# An antibody against a phage head-tail adapter protein

This antibody Fv covered a patch of the phage head-tail adapter protein made of β-strands and neighbouring loops, where aromatic and aliphatic side chains lay among acidic and other polar ones. All structures and outcomes were computed, with each mutation judged from a predicted interface rather than a measurement.

Target: MDQIFEILKYDKTTVKNDLGQYVASYIPNGSFKGWLDMLGGNETIDQKAITANSTHVIVSPDINAQVTIADHVTYNGQVYEVTFVDNPVNINHHLEIYLKKVV

Starting antibody: VH: QVQLVQSGAEVKKPGSSVKVSCKASGYIFRPGETSWVRQAPGQGLEYLGYIVPLIDQSNYNEKFKGRVTITADKSTSTAYMELSSLRSEDTAVYYCARAVPLSLYDDYKEVWGQGTMVTVSS VL: DVVMTQSPLSLPVTLGQPASISCRSSQSLLYNDGTNALNWFQQRPGQSPRRLIYKASNRLSGVPDRFSGSGSGTDFTLKISRVEAEDVGVYYCMQSLQNPETFGQGTKLEIK

Predicted structure:
């Protein structure tokens, strides 16, 4: 049951305002597959730092997904801010992409 | 607290199968990976494979291809390892393990089950 | 399969002295991102194993800073700056670059 997520890369080098100043924007930067899930339930006190800043997680088999902190990710019209990208113990089996829902 | 609790010791005859359970509590089981490792008496560690339940992704050590099946039940937070066509050399302690992130700064806690002794003898 | 070879296999050490364990892989463990897929585990007598080090040099939470890992490519070292009684056990390196993950033979650390 793979879901497809679109990456919006944070960028300050491309878009200018009417005064010629570069401004922050979110530029399409490909996609990756995974599964979106809500954070919650029986998290321990040990994981509180993660759950305090994140509402959702994507688990992705695509270890080469080009998603980083500060990017946005969109799925089904909903925008999420990437708060943390984890490759558990760097073993390269999957990624866990922690998200905060925007809006 | 994070725990992995495995099923009890088993004695099996050659040619039969064993299914070891590994029940998780105290963390988000669904997004994480559970790994399986075994250790024959007096010997080193041997990797069997892993499962990532949320994406239904499993991978197995090719040495055991066709004999090992790793599954999970997300509703009970339990992973399973089944080994078929048992041989005497499969006598070992079988462990499950999982790394759990604690923060955004490369901070992990790794938890191992207590181990399950499987003895294969005629 | 990637073969992991540890040296020594038995390591008697005096309390408070340093210890060093070597691990060599049959092929490079350097990944495309510049990290090395090399792990160190400790198994105390009668206990389950635990991971000490990942990415060749990163300690897991709760691992004392007297443990350090180093090396790149095919040659890796685990060092204990001052051995304590609780460090007795068997130490394993493990590569995590290729399926299947494979362990070294183990190094038994003893207090002499």
């Amino acid at each position: 049951m793979d879901q497809i997520f679109e990456i919006l890369k944070y960028d300050k080098t491309t878009v200018k305002n009417d005064l010629g100043q570069y401004v922050a924007s979110y530029i399409p930067n490909g996609s990756f597959k995974g599964w979106l899930d809500m954070l919650g339930g029986n998290e321990t006190i040990d994981q509180k730092a993660i759950t305090a800043n994140s509402t959702h997680v994507i688990v992705s088999p695509d270890i080469n997904a080009q998603v980083t902190i500060a990017d946005h990710v969109t799925y089904n019209g909903q925008v999420y801010e990437v708060t943390f990208v984890d490759n558990p113990v760097n073993i390269n089996h999957h990624l866990e992409i922690y998200l905060k829902k925007v809006v | 607290q994070v725990q992995l609790v495995q099923s009890g010791a088993e004695v099996k005859k050659p040619g039969s199968s064993v299914k070891v359970s590994c029940k998780a509590s105290g963390y988000i089981f669904r997004p994480g990976e559970t790994s399986w490792v075994r250790q024959a008496p007096g010997q080193g560690l041997e990797y069997l494979g892993y499962i990532v339940p949320l994406i239904d992704q499993s991978n197995y050590n090719e040495k055991f291809k066709g004999r090992v099946t790793i599954t999970a039940d997300k509703s009970t937070s339990t992973a399973y390892m089944e080994l078929s066509s048992l041989r005497s050399e499969d006598t070992a302690v079988y462990y499950c393990a999982r790394a759990v992130p604690l923060s955004l700064y490369d901070d992990y806690k790794e938890v191992w089950g207590q181990g399950t002794m499987v003895t294969v003898s005629s | 399969d990637v073969v992991m070879t540890q040296s020594p296999l038995s390591l008697p050490v005096t309390l408070g002295q340093p210890a060093s364990i070597s691990c060599r892989s049959s092929q490079s463990l350097l990944y495309n991102d510049g990290t090395n897929a090399l792990n160190w585990f400790q198994q105390r007598p009668g206990q389950s194993p635990r991971r000490l080090i990942y990415k060749a040099s990163n300690r897991l939470s709760g691992v004392p800073d007297r443990f350090s890992g180093s090396g790149s490519g095919t040659d890796f070292t685990l060092k204990i700056s001052r051995v304590e009684a609780e460090d007795v056990g068997v130490y394993y390196c493990m590569q995590s670059l290729q399926n299947p993950e494979t362990f070294g033979q183990g190094t038994k650390l003893e207090i002499k």

Numbering is sequential along each chain and follows no antibody scheme. Each design was compared with its parent, the best sequence up to that point.

## Heavy-chain contacts with target His93

The first design had aspartate in place of heavy-chain Glu33, in CDR-H1, and isoleucine in place of heavy-chain Gln57, in CDR-H2. It came out far behind in the prediction. Glu33 had hydrogen-bonded to target His93, and Gln57 to that residue's backbone. Aspartate has less reach and isoleucine's side chain cannot hydrogen-bond, but the model could not place the mutant reliably, and neither mutation could be blamed alone.

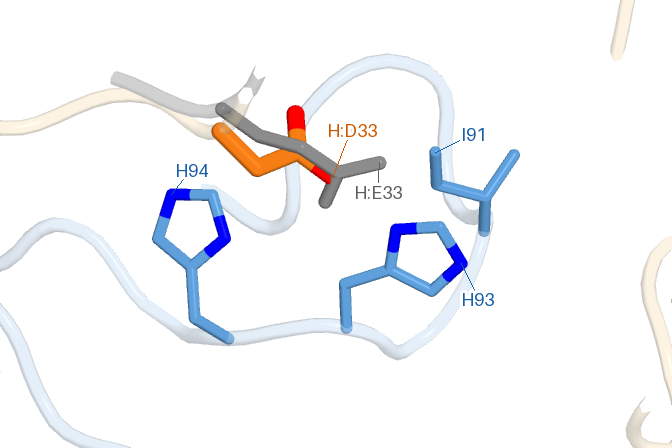
Aspartate in place of heavy-chain Glu33 near target Ile91, His93 and His94, with the old side chain gray, the new one orange and the target blue. These views use one predicted model apiece and draw its polar contacts as dashes; only those that persist from model to model count as bonds in the text.

## CDR-H3 and the target's helix

Valine in place of heavy-chain Leu102 left predicted binding about the same and was not kept. Both side chains rested against target Asp46, so the smaller one apparently sufficed.

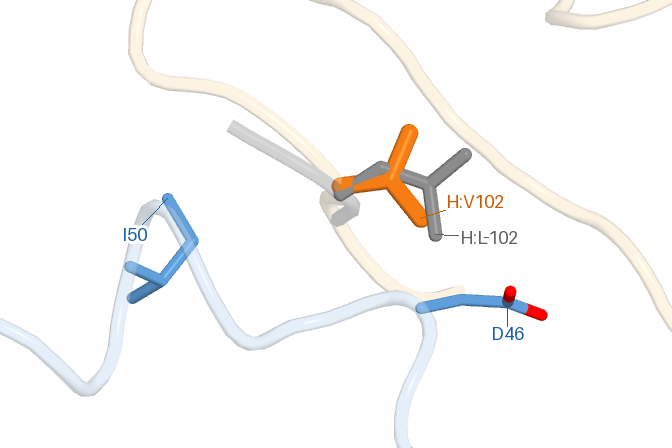
Valine in place of heavy-chain Leu102, with target Asp46 and Ile50.

With arginine in place of heavy-chain Pro101, the antibody was more likely to bind, by the model. Proline had touched target Ile50 and made a backbone hydrogen bond to Gln47. Arginine lay along target Ile50 and Phe84 and formed a salt bridge with Asp86. Its long stem and positive tip probably suited a hydrophobic patch bordered by an acid. This design became the parent.

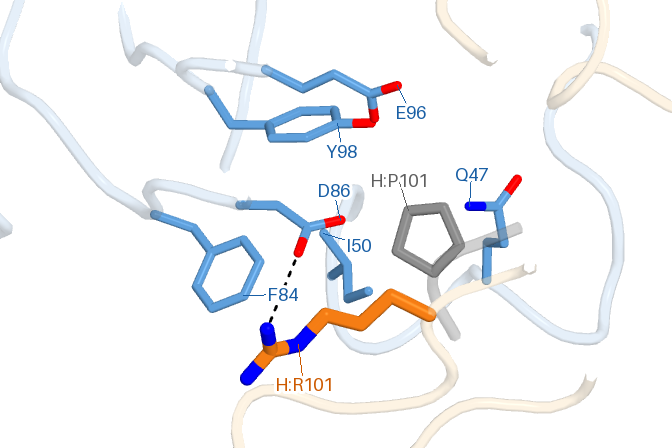
Arginine in place of heavy-chain Pro101, with target residues including Ile50, Phe84 and Asp86.

## CDR-H2 beside target Pro61

Valine in place of heavy-chain Gln57 came out level in the prediction and was set aside. In this parent, glutamine only grazed target Pro61, and valine did likewise.

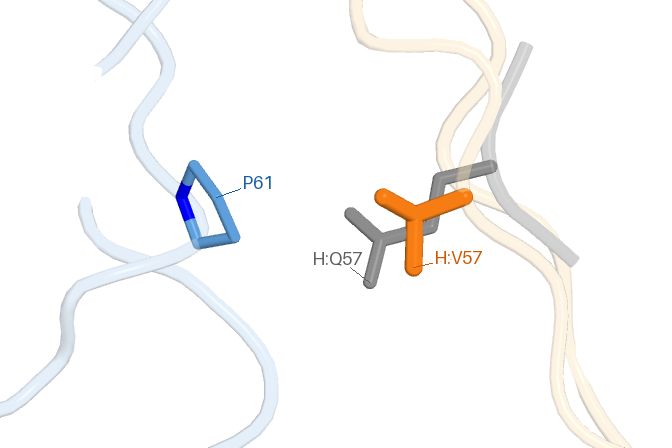
Valine in place of heavy-chain Gln57, beside target Pro61.

## The target's Asn90 loop and the CDR-H1 edge

Valine in place of light-chain Met94, in CDR-L3, was predicted to impair binding. Methionine had brushed target Ile91, whereas valine made no consistent contact. So faint a contact hardly explained the result; methionine may also have supported the antibody's own loops.

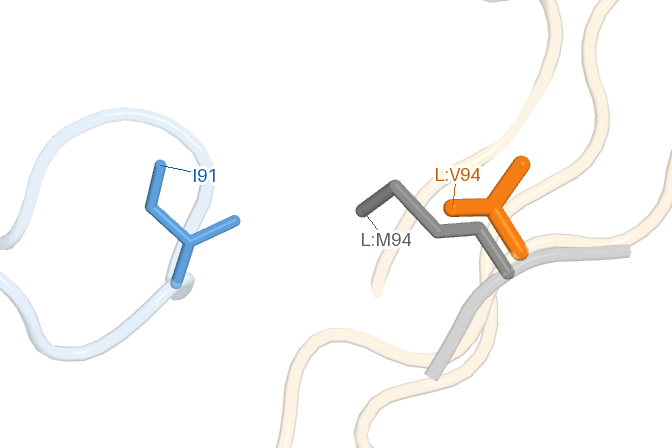
Valine in place of light-chain Met94, near target Ile91.

The next design combined threonine in place of heavy-chain Ile28 (CDR-H1) with isoleucine in place of light-chain Thr35 (CDR-L1). Predicted binding scarcely changed, and the parent stayed. Ile28 had leaned on target Gln47, while threonine skimmed Asn42 and Glu43. Light-chain position 35 traded a hydrogen bond to target Asn90 for packing against it. Either both mutations were tolerated or their effects cancelled.

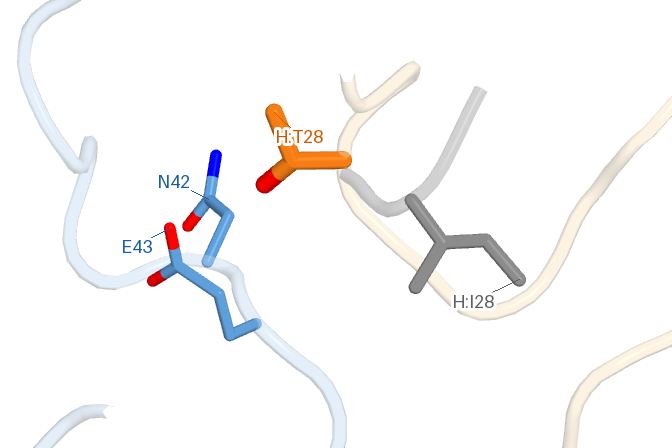
Threonine in place of heavy-chain Ile28, near target Asn42 and Glu43, with the parent overlaid on the new pose.

Aspartate in place of light-chain Glu101, in CDR-L3, made binding far less likely, by the model. Glutamate had hydrogen-bonded to target His93, and the mutant had no dependable placement on the target. Since aspartate keeps the charge but is one carbon shorter, reach was probably what mattered.

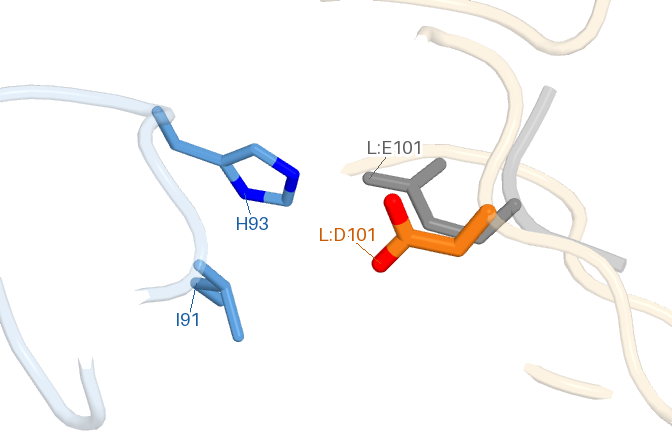
Aspartate in place of light-chain Glu101, with target Ile91 and His93.

A design with aspartate in place of light-chain Ser96, in the same loop, fell behind in the prediction. Both residues sat against target Ile91, but light-chain Tyr54 lost its contact with target Asn90. Holding a charge against a hydrophobic side chain, away from water, may have been costly.

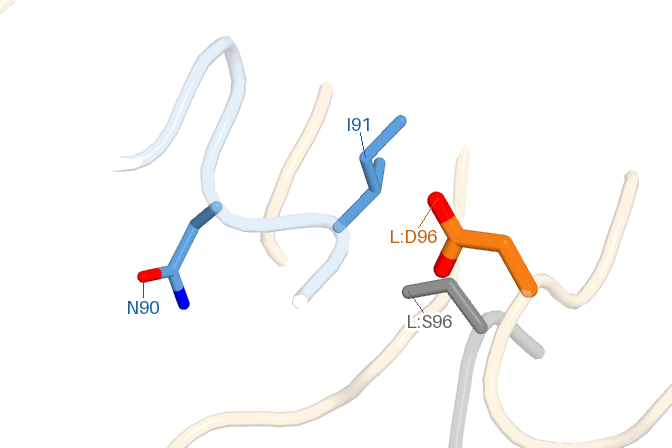
Aspartate in place of light-chain Ser96, with target Asn90 and Ile91.

## Heavy-chain loops over the target's strands

Phenylalanine in place of heavy-chain Arg101 was predicted to impair binding severely. The ring still met target Ile50 and Phe84, but the salt bridge and packing with Asp86 were gone. Neither phenylalanine nor the earlier proline could pair with that acid, which suggested that arginine's charge was central to its advantage.

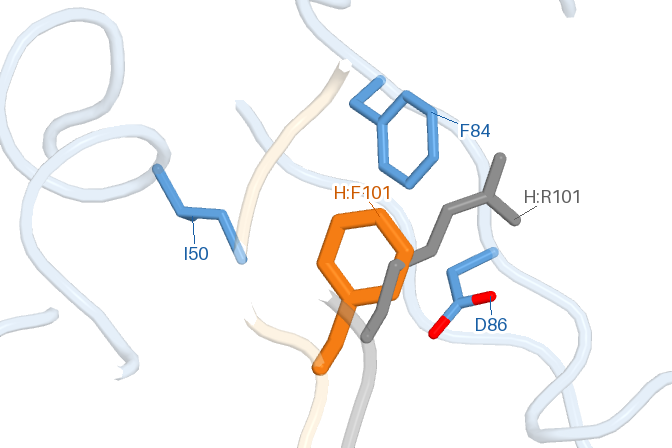
Phenylalanine in place of heavy-chain Arg101, with target Ile50, Phe84 and Asp86.

Isoleucine in place of heavy-chain Pro31, in CDR-H1, came out far ahead in the prediction. The parent's proline had made only glancing contacts. Isoleucine settled against target Val57, Val59, Glu96 and Tyr98, and its backbone hydrogen-bonded to His94. Nearby, heavy-chain Ile28 gained a backbone hydrogen bond to target Gln47. The larger hydrophobic side chain probably covered the strands better, and removing proline's ring may have freed the loop. Ile31 joined Arg101 in the parent.

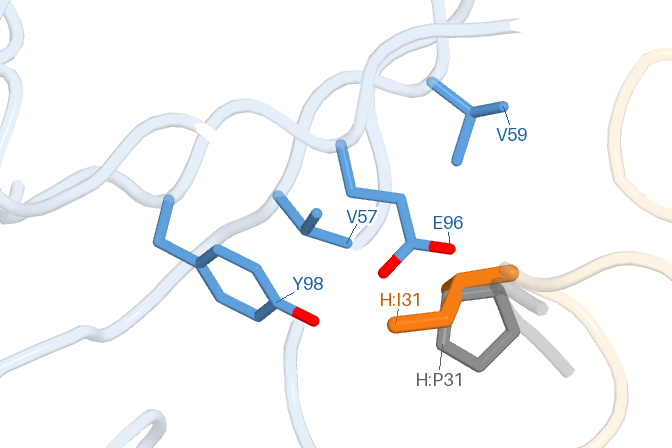
Isoleucine in place of heavy-chain Pro31, with target Val57, Val59, Glu96 and Tyr98.

With methionine in place of heavy-chain Leu54, in CDR-H2, modelled binding held steady. Methionine kept leucine's contacts with target Trp35, Asp37 and Val59 and added Leu36 and Val57. Perhaps offsetting this, heavy-chain Ile31 lost its hold on target His94 and Tyr98. Leucine was retained.

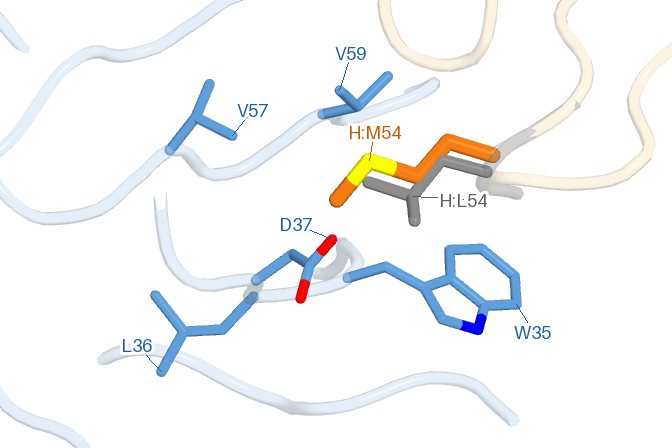
Methionine in place of heavy-chain Leu54, with target Trp35, Leu36, Asp37, Val57 and Val59.

## Around target His93, Asn90 and Asp46

Leucine in place of heavy-chain Tyr50 (CDR-H2) was paired with serine in place of heavy-chain Leu102 (CDR-H3). By the model, this design was far less likely to bind. Position 50 still met target His93, and position 102 still grazed Asp46 and Ala49, though no longer Ile50. Heavy-chain Arg30 lost a salt bridge to target Glu43, while heavy-chain Lys109 gained one to Asp46. Losing an aromatic neighbour for the histidine may have hurt, but neither mutation was tested alone.

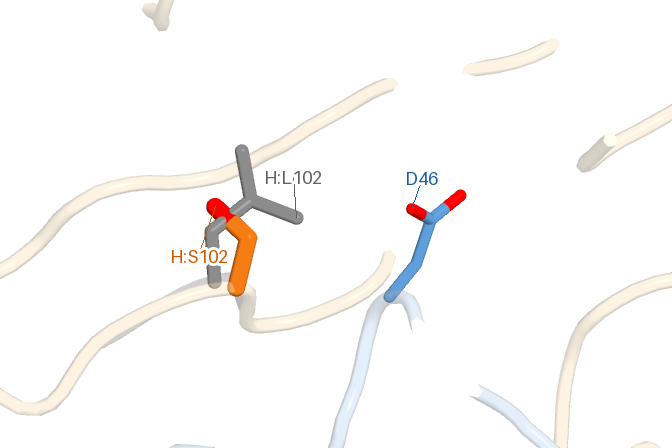
Serine in place of heavy-chain Leu102, near target Asp46.

Asparagine in place of heavy-chain Glu33 trailed the parent in the prediction. It touched target His94 but gave up glutamate's hydrogen bond and packing with His93. As the earlier aspartate design had hinted, a shorter side chain seemed poorly suited here, though the lost charge could also have counted.

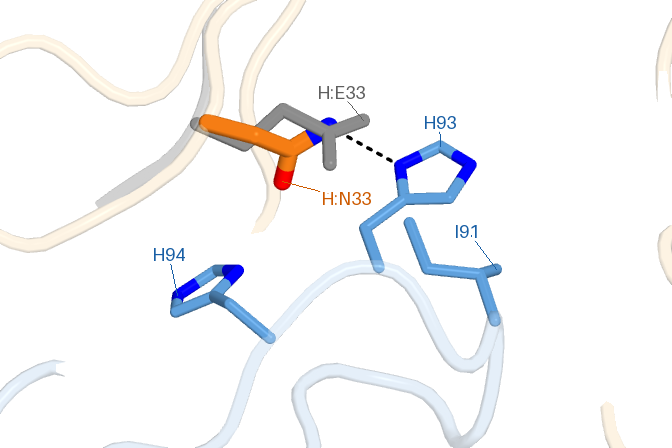
Asparagine in place of heavy-chain Glu33, with target Ile91, His93 and His94.

Tyrosine in place of light-chain Lys55, in CDR-L2, was predicted to impair binding. It kept lysine's contact with target Asn90 and added a hydrogen bond, but light-chain Thr35 lost its own bond to that residue. Heavy-chain Arg30 and Ile31 also lost polar contacts, so accommodating the ring may have shifted the wider interface.

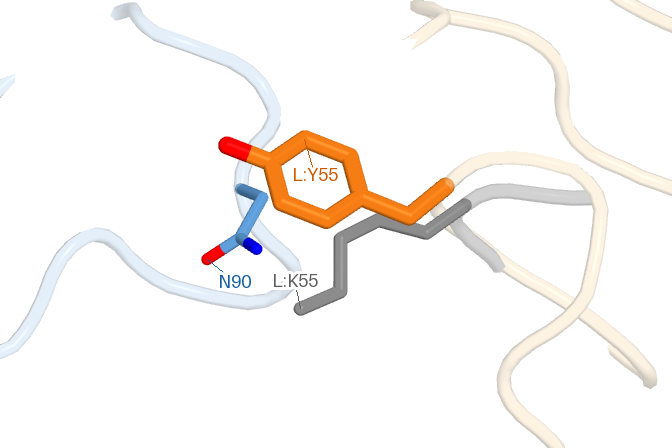
Tyrosine in place of light-chain Lys55, beside target Asn90.

## Between target Gln47 and His94

Another design carried leucine in place of both heavy-chain Gln57 (CDR-H2) and heavy-chain Val100 (CDR-H3). The pair was predicted to improve binding. Leu57 gave up this parent's hydrogen bond to the backbone of target His93 and touched the target only lightly, while Leu100, like valine, lay against Gln47. Heavy-chain Gly26 gained a backbone-to-backbone hydrogen bond with target Asp46, and heavy-chain Tyr27 met Gln47. Better seating of that target loop was a plausible cause, though neither mutation could take sole credit. Both were carried forward.

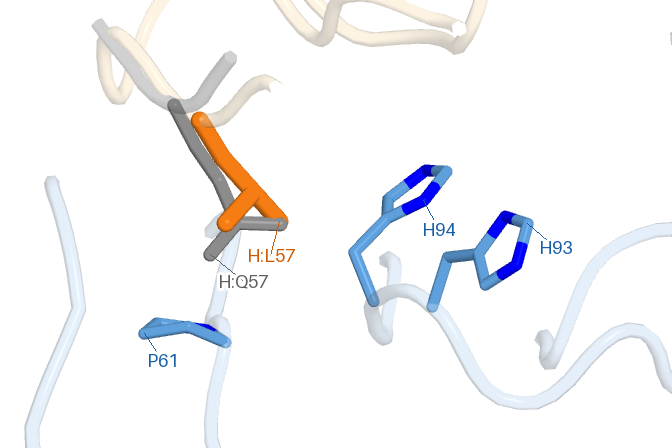
Leucine in place of heavy-chain Gln57, with target Pro61, His93 and His94.

Lysine in place of heavy-chain Gly32, in CDR-H1, came out behind in the prediction. Where glycine had hardly reached the target, lysine formed a salt bridge with Glu96 and hydrogen bonds to Gln47 and Tyr98. However, heavy-chain Gln1, Val2 and Gly26 all lost backbone hydrogen bonds to target Asp46. The added bulk may have displaced that loop.

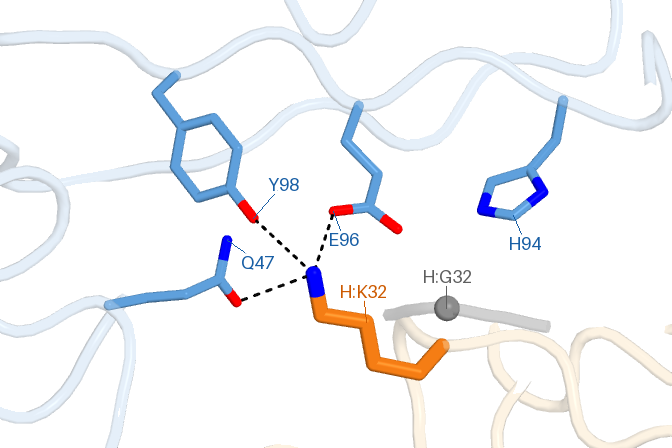
Lysine in place of heavy-chain Gly32, with target Gln47, His94, Glu96 and Tyr98.

## The whole interface

The best design carried heavy-chain Ile31, Leu57, Leu100 and Arg101 with an unchanged light chain, and stood far ahead of the start in the prediction.

Its sequence: VH: QVQLVQSGAEVKKPGSSVKVSCKASGYIFRIGETSWVRQAPGQGLEYLGYIVPLIDLSNYNEKFKGRVTITADKSTSTAYMELSSLRSEDTAVYYCARALRLSLYDDYKEVWGQGTMVTVSS VL: DVVMTQSPLSLPVTLGQPASISCRSSQSLLYNDGTNALNWFQQRPGQSPRRLIYKASNRLSGVPDRFSGSGSGTDFTLKISRVEAEDVGVYYCMQSLQNPETFGQGTKLEIK

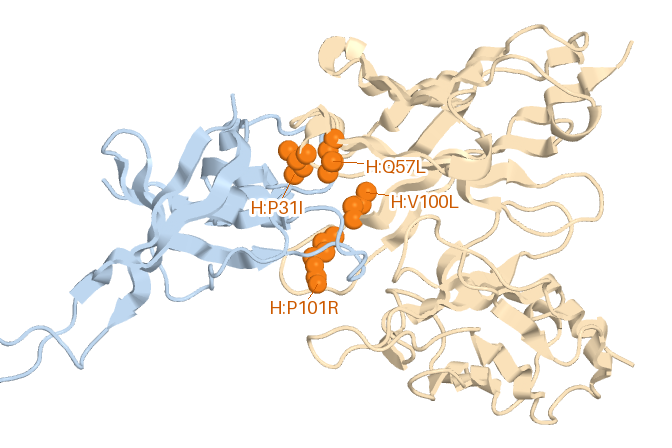
The final complex, with the target pale blue, the antibody pale orange and side chains that differ from the start as orange spheres.

The predictions favored a branched hydrophobic residue at heavy-chain 31, over target Val59 and Tyr98, and arginine at heavy-chain 101, across target Phe84 to Asp86. They favored glutamates at heavy-chain 33 and light-chain 101, long enough to hydrogen-bond to target His93, with heavy-chain Tyr50 retained alongside. Leucines at heavy-chain 57 and 100 were favored as a pair, while heavy-chain 54 and 102 each tolerated another hydrophobic residue.

The predictions weighed against shortening those glutamates, replacing light-chain Met94 with valine, or putting an acid at light-chain 96 against target Ile91. They also disfavored bulkier residues at heavy-chain 32 and light-chain 55, where new local bonds came with losses elsewhere in the interface.